# Reshaping a minibinder against an FrmR-family regulator

The binder covered a mostly helical surface near the C-terminus of an FrmR-family DNA-binding transcriptional regulator from Bacillota. Isoleucine, methionine, valine and phenylalanine side chains lay there among polar and charged neighbours. All structures and binding effects described here were computed, and none was measured.

Target sequence: MSSKKGEHNHEHDSGHIHSHVHYHSPEIKKKQINRLSKAIGHLNHVKTMIEEDEDCADVLMQLSAVNSALKSLGKEIINEHMTHCIIHAIEDGDTTAVEEFQKAVQKFI

Starting binder: QPESSEEVLRQFLDLIRANPGNPERFQRAFAEFIQSDDLSRSTFERILRRHGFDPRSVRIIVKFFL

The two are predicted to dock like this:
């Protein structure tokens, strides 16, 4: 029973470290990269549609779908970033990360 | 608004730290807001209240981000 803090008391090197690991998960990064790869592939399809003189309305519809997918991905990235910034604010009192997050949100929305 | 941006930042941080449940509560409310189709002040206020933030806390959070 090593304590720390105090102690007292409270923590072990316990399995509760899991919530912090979740915020650094390579699975989240892989999911984001996969979504971006899908958007890139969709953009390549739009490029081909233009090369083959497909109807302008159809091209715009597909381009709009790519825009929506990119917005959705950006929202997910901002949400993950918020989680990390909140952790730093609580553990370290680090206001710089929180201020940078504030600015990123204001620019995105 | 008489409050400086440094004071608003401090108020936000104090709110997040004041209750062990507030970080997760804020994370859930922010996730709902950012995923919505309407990123307006009124939508954020409504979502924050639904997640249990009192009116003063809602005002602090909205002022900090919007």
């Amino acid at each position: 029973m090593s304590s720390k803090k105090g102690e007292h008391n409270h923590e072990h090197d316990s399995g509760h470290i899991h919530s912090h690991v979740h915020y650094h998960s390579p699975e989240i990064k892989k999911k984001q990269i996969n979504r971006l790869s899908k958007a890139i592939g969709h953009l390549n399809h739009v490029k081909t549609m233009i090369e083959e003189d497909e109807d302008c309305a159809d091209v715009l519809m597909q381009l709009s779908a790519v825009n929506s997918a990119l917005k959705s991905l950006g929202k997910e990235i901002i949400n993950e970033h918020m989680t990390h910034c909140i952790i730093h604010a609580i553990e370290d009192g680090d206001t710089t990360a929180v201020e940078e997050f504030q600015k990123a949100v204001q620019k995105f929305i | 608004q008489p409050e400086s941006s440094e004071e608003v930042l401090r108020q936000f941080l104090d709110l997040i730290r004041a209750n062990p449940g507030n970080p997760e509560r804020f994370q859930r409310a922010f996730a709902e807001f950012i995923q919505s189709d309407d990123l307006s002040r009124s939508t954020f206020e409504r979502i924050l209240r639904r997640h249990g933030f009192d009116p003063r806390s809602v005002r602090i959070i909205v002022k900090f981000f919007l």

The binder had 66 residues, so higher numbers belong to the target. Each trial mutated the working design, the best binder found up to that point, and was compared with it.

## Trial 1: L9I and F65K

The binder's Leu9, in helix 1, rested on the target's Thr95, Val98 and Glu99, while Phe65, in helix 4, met Phe101 and Gln102. The L9I/F65K variant was predicted to be far less able to bind and was dropped. It could not be placed reliably on the target. Putting a charge against Phe101 was a plausible cause, though isoleucine's branching may also have fitted poorly.

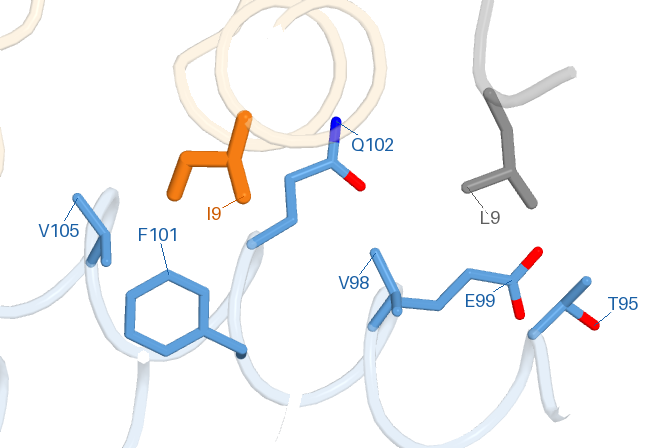
L9I overlaid on the earlier pose near Thr95, Val98 and Glu99, with the old side chain gray, the new one orange and target residues blue. The close-ups each come from a single predicted structure, whose polar contacts are dashed; a bond that most other predictions lack is treated as absent in the text.

## Trial 2: R17N and F65E

Arg17, in helix 1, hydrogen-bonded to the backbone of the target's Ala89, and Phe65 lay against Phe101 and Gln102. Under R17N/F65E, the predicted interaction was strongly disfavoured, and the pair was discarded. No dependable arrangement emerged. Asparagine may have lacked arginine's reach, and glutamate, like lysine, probably made a poor partner for Phe101.

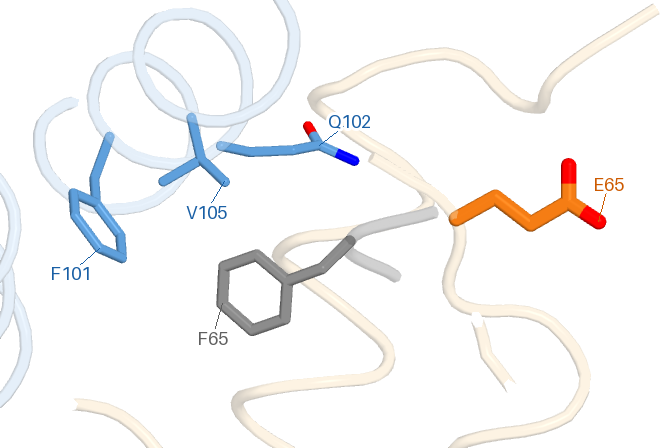
F65E overlaid on the earlier pose beside the target's Phe101, Gln102 and Val105.

## Trial 3: F12L and F26Y

Phe12, in helix 1, touched the target's Ile86 and Val98, and Phe26, in helix 2, touched Met82 and Ile86. F12L/F26Y was computed to reduce affinity sharply and was not kept. The binder's position became uncertain. Leucine may have underfilled this nonpolar patch, or tyrosine may have buried an unpaired hydroxyl.

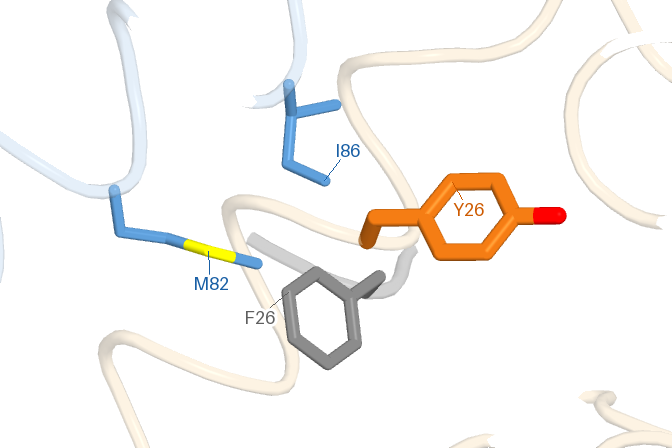
F26Y beside the target's Met82 and Ile86.

## Trial 4: Q27Y and F64A

Gln27, in helix 2, leaned on the target's Met82. Phe64, in helix 4, contacted Val98 and Gln102, and its backbone hydrogen-bonded to Gln102. Q27Y/F64A left predicted affinity about the same, so the working design stood.

Tyr27 reached both Met82 and Ile87, while Ala64 kept only the backbone bond. Phe12, Leu13 and Arg17 gained contact with Ile90, but Pro23 lost it, Phe12 left Ile86, and Arg17's bond to Ala89 disappeared. Gains and losses may have cancelled.

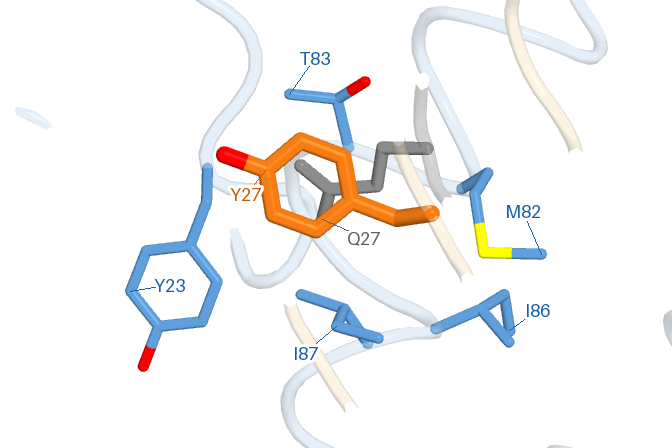
Q27Y among the target's Met82, Thr83, Ile86 and Ile87.

## Trial 5: I34N and F65W

Ile34, in helix 2, lay against the target's Lys75, and Phe65 against Phe101 and Gln102. Upon I34N/F65W, the complex was expected to form less readily, and the variant was set aside. Its placement was unreliable. Asparagine may have matched lysine's hydrocarbon stem poorly, or tryptophan, although aromatic, may have been too bulky.

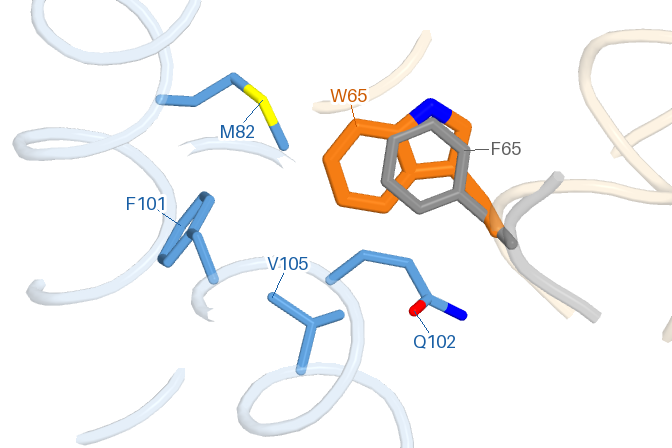
F65W near the target's Met82, Phe101, Gln102 and Val105.

## Trial 6: F12Q and F30Y

Phe12 covered Ile86 and Val98, while Phe30, in helix 2, nestled among the target's Ile78, Met82, Phe101 and Val105. Against the working design, the modelled binding of F12Q/F30Y was judged far worse, and it was rejected. No convincing complex resulted. Both mutations brought polar groups to greasy surfaces, where they probably lacked hydrogen-bond partners.

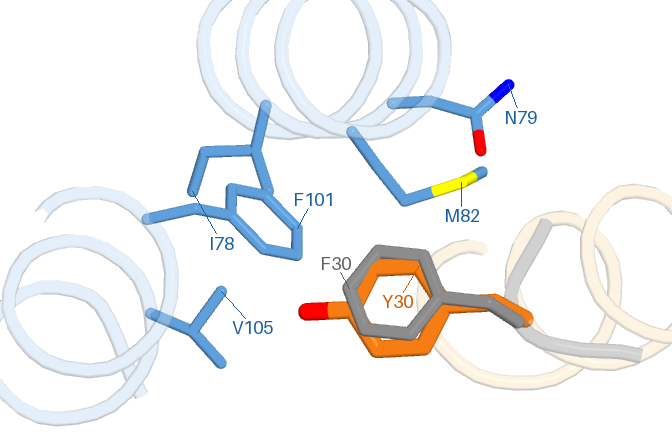
F30Y overlaid on the earlier pose among the target's Ile78, Met82, Phe101 and Val105.

## Trial 7: F26Q and Q35L

Phe26 rested on Met82 and Ile86, whereas Gln35, also in helix 2, only grazed the target's Lys75 and Glu76. The F26Q/Q35L variant was predicted to be less able to bind and was dropped. Its docking was uncertain. Losing the nonpolar ring seemed the likelier cause, since Gln35 had made so little contact.

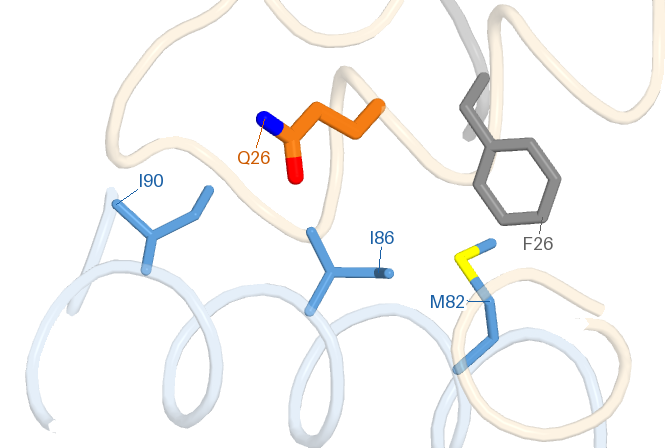
F26Q overlaid on the earlier pose near the target's Met82, Ile86 and Ile90.

## Trial 8: F30I and I34E

Phe30 occupied the hydrophobic cluster around the target's Ile78 and Phe101, and Ile34, one turn along, touched Lys75. Under F30I/I34E, the computed interaction was heavily disfavoured, and neither mutation was retained. No clear binding mode appeared. Isoleucine may have been too small to replace the ring, and any attraction between glutamate and Lys75 did not rescue the pair.

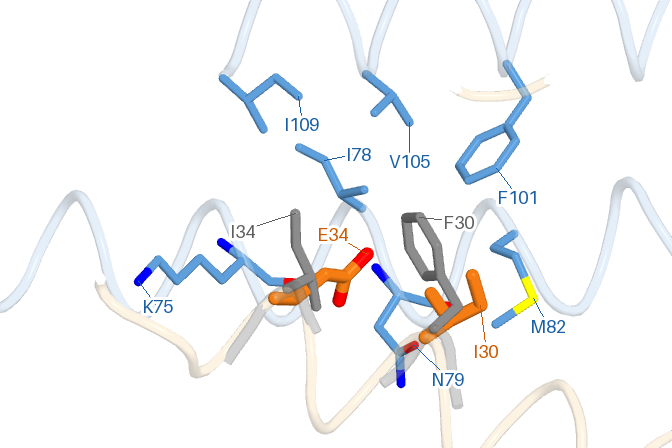
F30I and I34E overlaid on the earlier pose near the target's Lys75, Ile78, Met82 and Phe101.

## Trial 9: L9K and F30G

Leu9 contacted Thr95, Val98 and Glu99, and Phe30 bridged Ile78, Met82, Phe101 and Val105. L9K/F30G was modelled as a strongly affinity-reducing change and was discarded. The binder found no trustworthy position. Glycine removes the side chain and tends to destabilise helices, which probably outweighed any pairing of Lys9 with the target's Glu99.

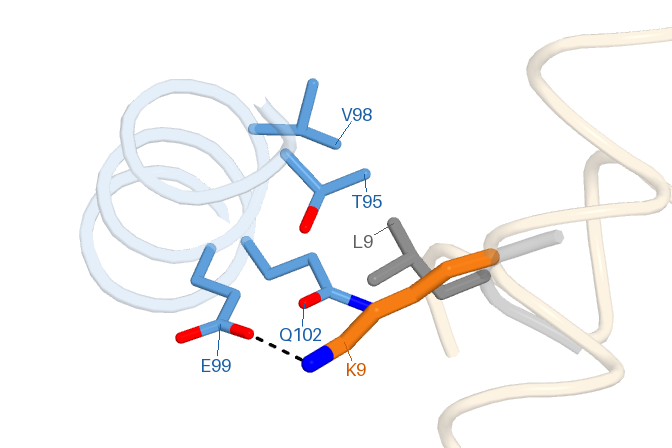
L9K beside the target's Thr95, Val98, Glu99 and Gln102.

## Trial 10: F12M and I34R

Phe12 sat on Ile86 and Val98, and Ile34 on Lys75. F12M/I34R greatly decreased predicted affinity, leaving the working design unchanged. The interface could not be modelled reliably. Flexible methionine may have replaced the ring poorly, and arginine, like asparagine and glutamate before it, may have been too polar for position 34.

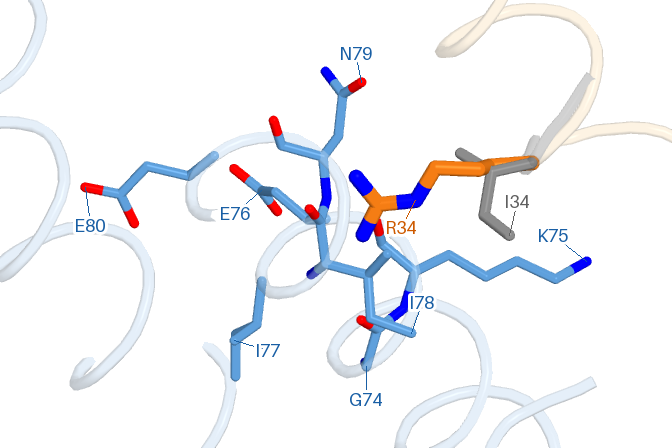
I34R overlaid on the earlier pose near the target's Lys75, Ile78 and Asn79.

## Trial 11: F26R and L39R

Phe26 met Met82 and Ile86, while Leu39, in the loop after helix 2, touched the target's terminal Ile109. Upon F26R/L39R, the complex was predicted to form far less readily, and the pair was abandoned. Its geometry was doubtful. Each arginine put a charge against nonpolar side chains, probably at the cost of shedding water.

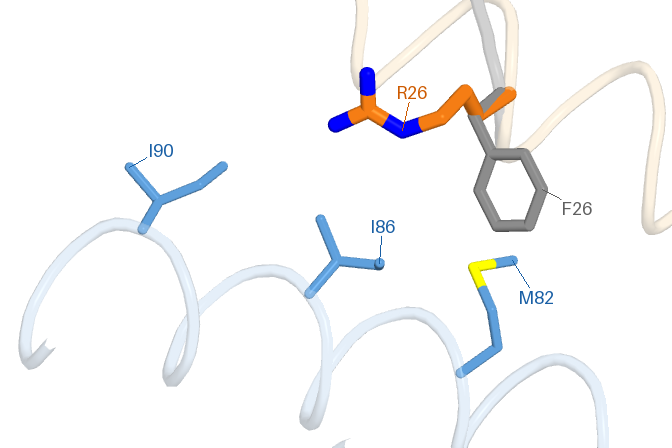
F26R overlaid on the earlier pose near the target's Met82, Ile86 and Ile90.

## Trial 12: L13Y and P23L

Leu13, in helix 1, touched the target's Thr95 and Val98, and Pro23, early in helix 2, touched Ile90. The predicted binding of L13Y/P23L was judged better, and it became the working design.

Tyr13 kept leucine's partners, added Ile90 and Gly93, and hydrogen-bonded to the backbone of Ala89 and Asp94. Leu23 spread across Ile87, Ile90 and Glu91. Elsewhere, Phe12 traded Ile86 and Val98 for Ile90, Leu9 left Val98, Gln27 reached Ile87, and Ile34 reached Ile78. Fuller coverage around Ile90 probably helped, though neither mutation was tested alone.

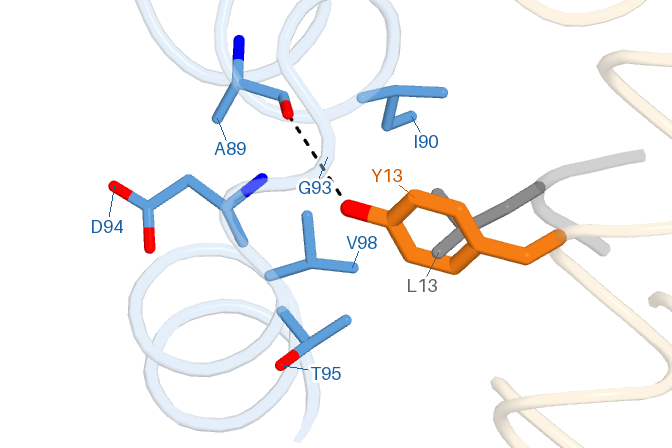
L13Y among the target's Ala89, Ile90, Gly93, Asp94, Thr95 and Val98.

## Trial 13: L23H and F65G

Leu23 covered Ile87, Ile90 and Glu91. Phe65 met Phe101 and Gln102, its backbone now bonded to the target's Gln106. The L23H/F65G variant was expected to be much less able to bind and was dropped. It had no dependable placement. Histidine may have been too polar for the isoleucines, and glycine removed the ring facing Phe101.

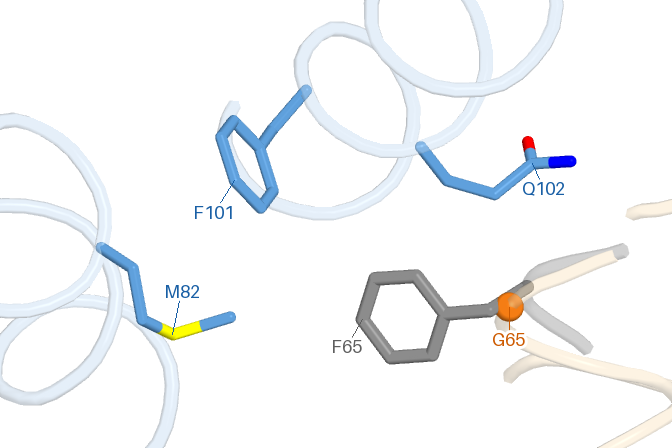
F65G overlaid on the earlier pose near the target's Met82, Phe101 and Gln102.

## Trial 14: A31S and F33W

In helix 2, Ala31 only brushed the target's Asn79, and Phe33 made no consistent target contact. Under A31S/F33W, the modelled interaction was favoured, and both mutations were carried forward. Ser31 hydrogen-bonded to Asn79, and Trp33 reached Val105 and Ile109. A small hydroxyl paired with an amide and a larger ring reaching nonpolar surface could each have contributed.

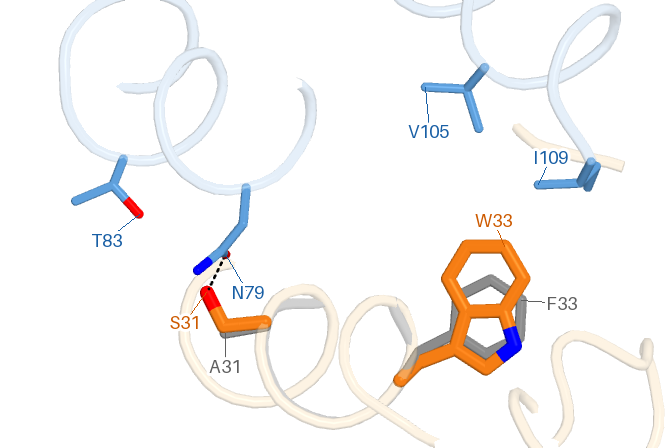
A31S and F33W with the target's Asn79, Thr83, Val105 and Ile109.

## Trial 15: A18S and L66F

Ala18, in helix 1, had no lasting target contact, while the binder's terminal Leu66 rested on Ile109. A18S/L66F was computed to enhance affinity and entered the working design. Ser18 still had no regular partner, Phe66 stayed on Ile109, and Phe65 lost its backbone bond to Gln106. The ring may have covered Ile109 better, but the contacts did not explain the gain.

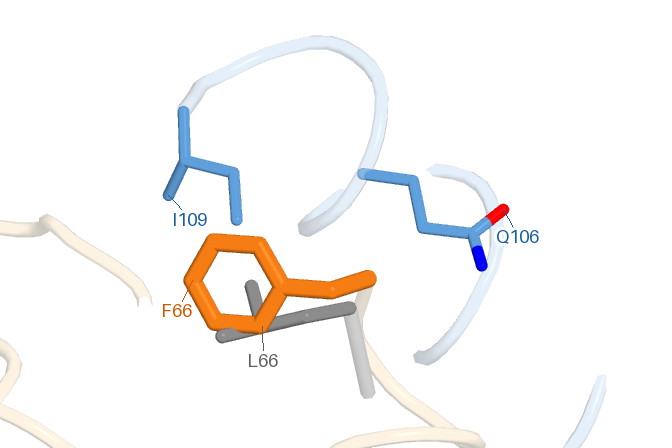
L66F beside the target's Gln106 and Ile109.

## Trial 16: Y13M and I16V

Tyr13 now touched the target's Ile90, Gly93 and Thr95, hydrogen-bonding to the backbone of Ile90 and Gly93. Ile16, also in helix 1, leaned on Ile90. Y13M/I16V increased predicted affinity and was kept.

Met13 gave up the hydrogen bonds but held the other contacts and regained Val98, while Val16 only skimmed Ile90. Tyrosine's hydroxyl therefore seemed dispensable. Methionine may have fitted the surface more closely, though the smaller valine could also have eased crowding.

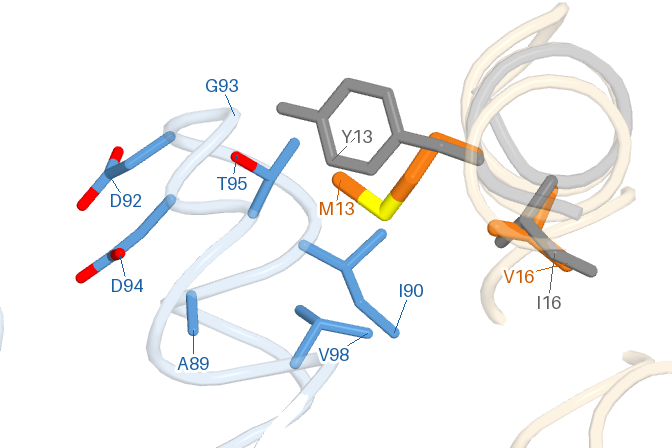
Y13M and I16V near the target's Ile90, Gly93, Thr95 and Val98.

## The final design and what the target wants

The best design carried L13M, I16V, A18S, P23L, A31S, F33W and L66F. It was predicted to bind far better than the starting binder, with a confidently modelled interface.

Final binder: QPESSEEVLRQFMDLVRSNPGNLERFQRAFSEWIQSDDLSRSTFERILRRHGFDPRSVRIIVKFFF

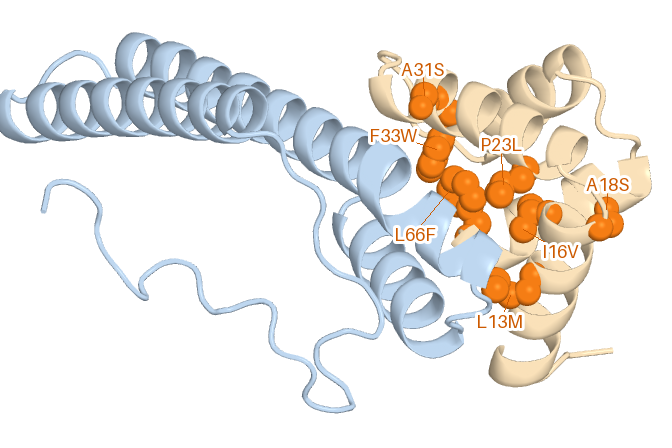
The whole final complex, with the target pale blue, the binder pale orange and side chains that differ from the start as orange spheres.

Because mutations came in pairs, preferences at single positions remained inferences. The predictions favoured phenylalanine at binder positions 12, 26, 30 and 65, covering the target's hydrophobic strip of Ile78, Met82, Ile90, Val98, Phe101 and Val105. Every variant replacing one of these rings fared worse, even with another aromatic. Phe64 seemed more negotiable.

Around that core, the predictions favoured long nonpolar side chains near Ile90, such as Met13 and Leu23, and large rings near Ile109, such as Trp33 and Phe66. They also supported keeping Leu9, Ile34 and Leu39. Polar groups suited places with a partner: in the final model, Ser31 bonded to Asn79, Gln27 to Thr83, and Arg17 to the backbone of Ile90 and Glu91. The changes to avoid were shrinking the core rings and putting charged or polar groups in place of the nonpolar side chains along the strip.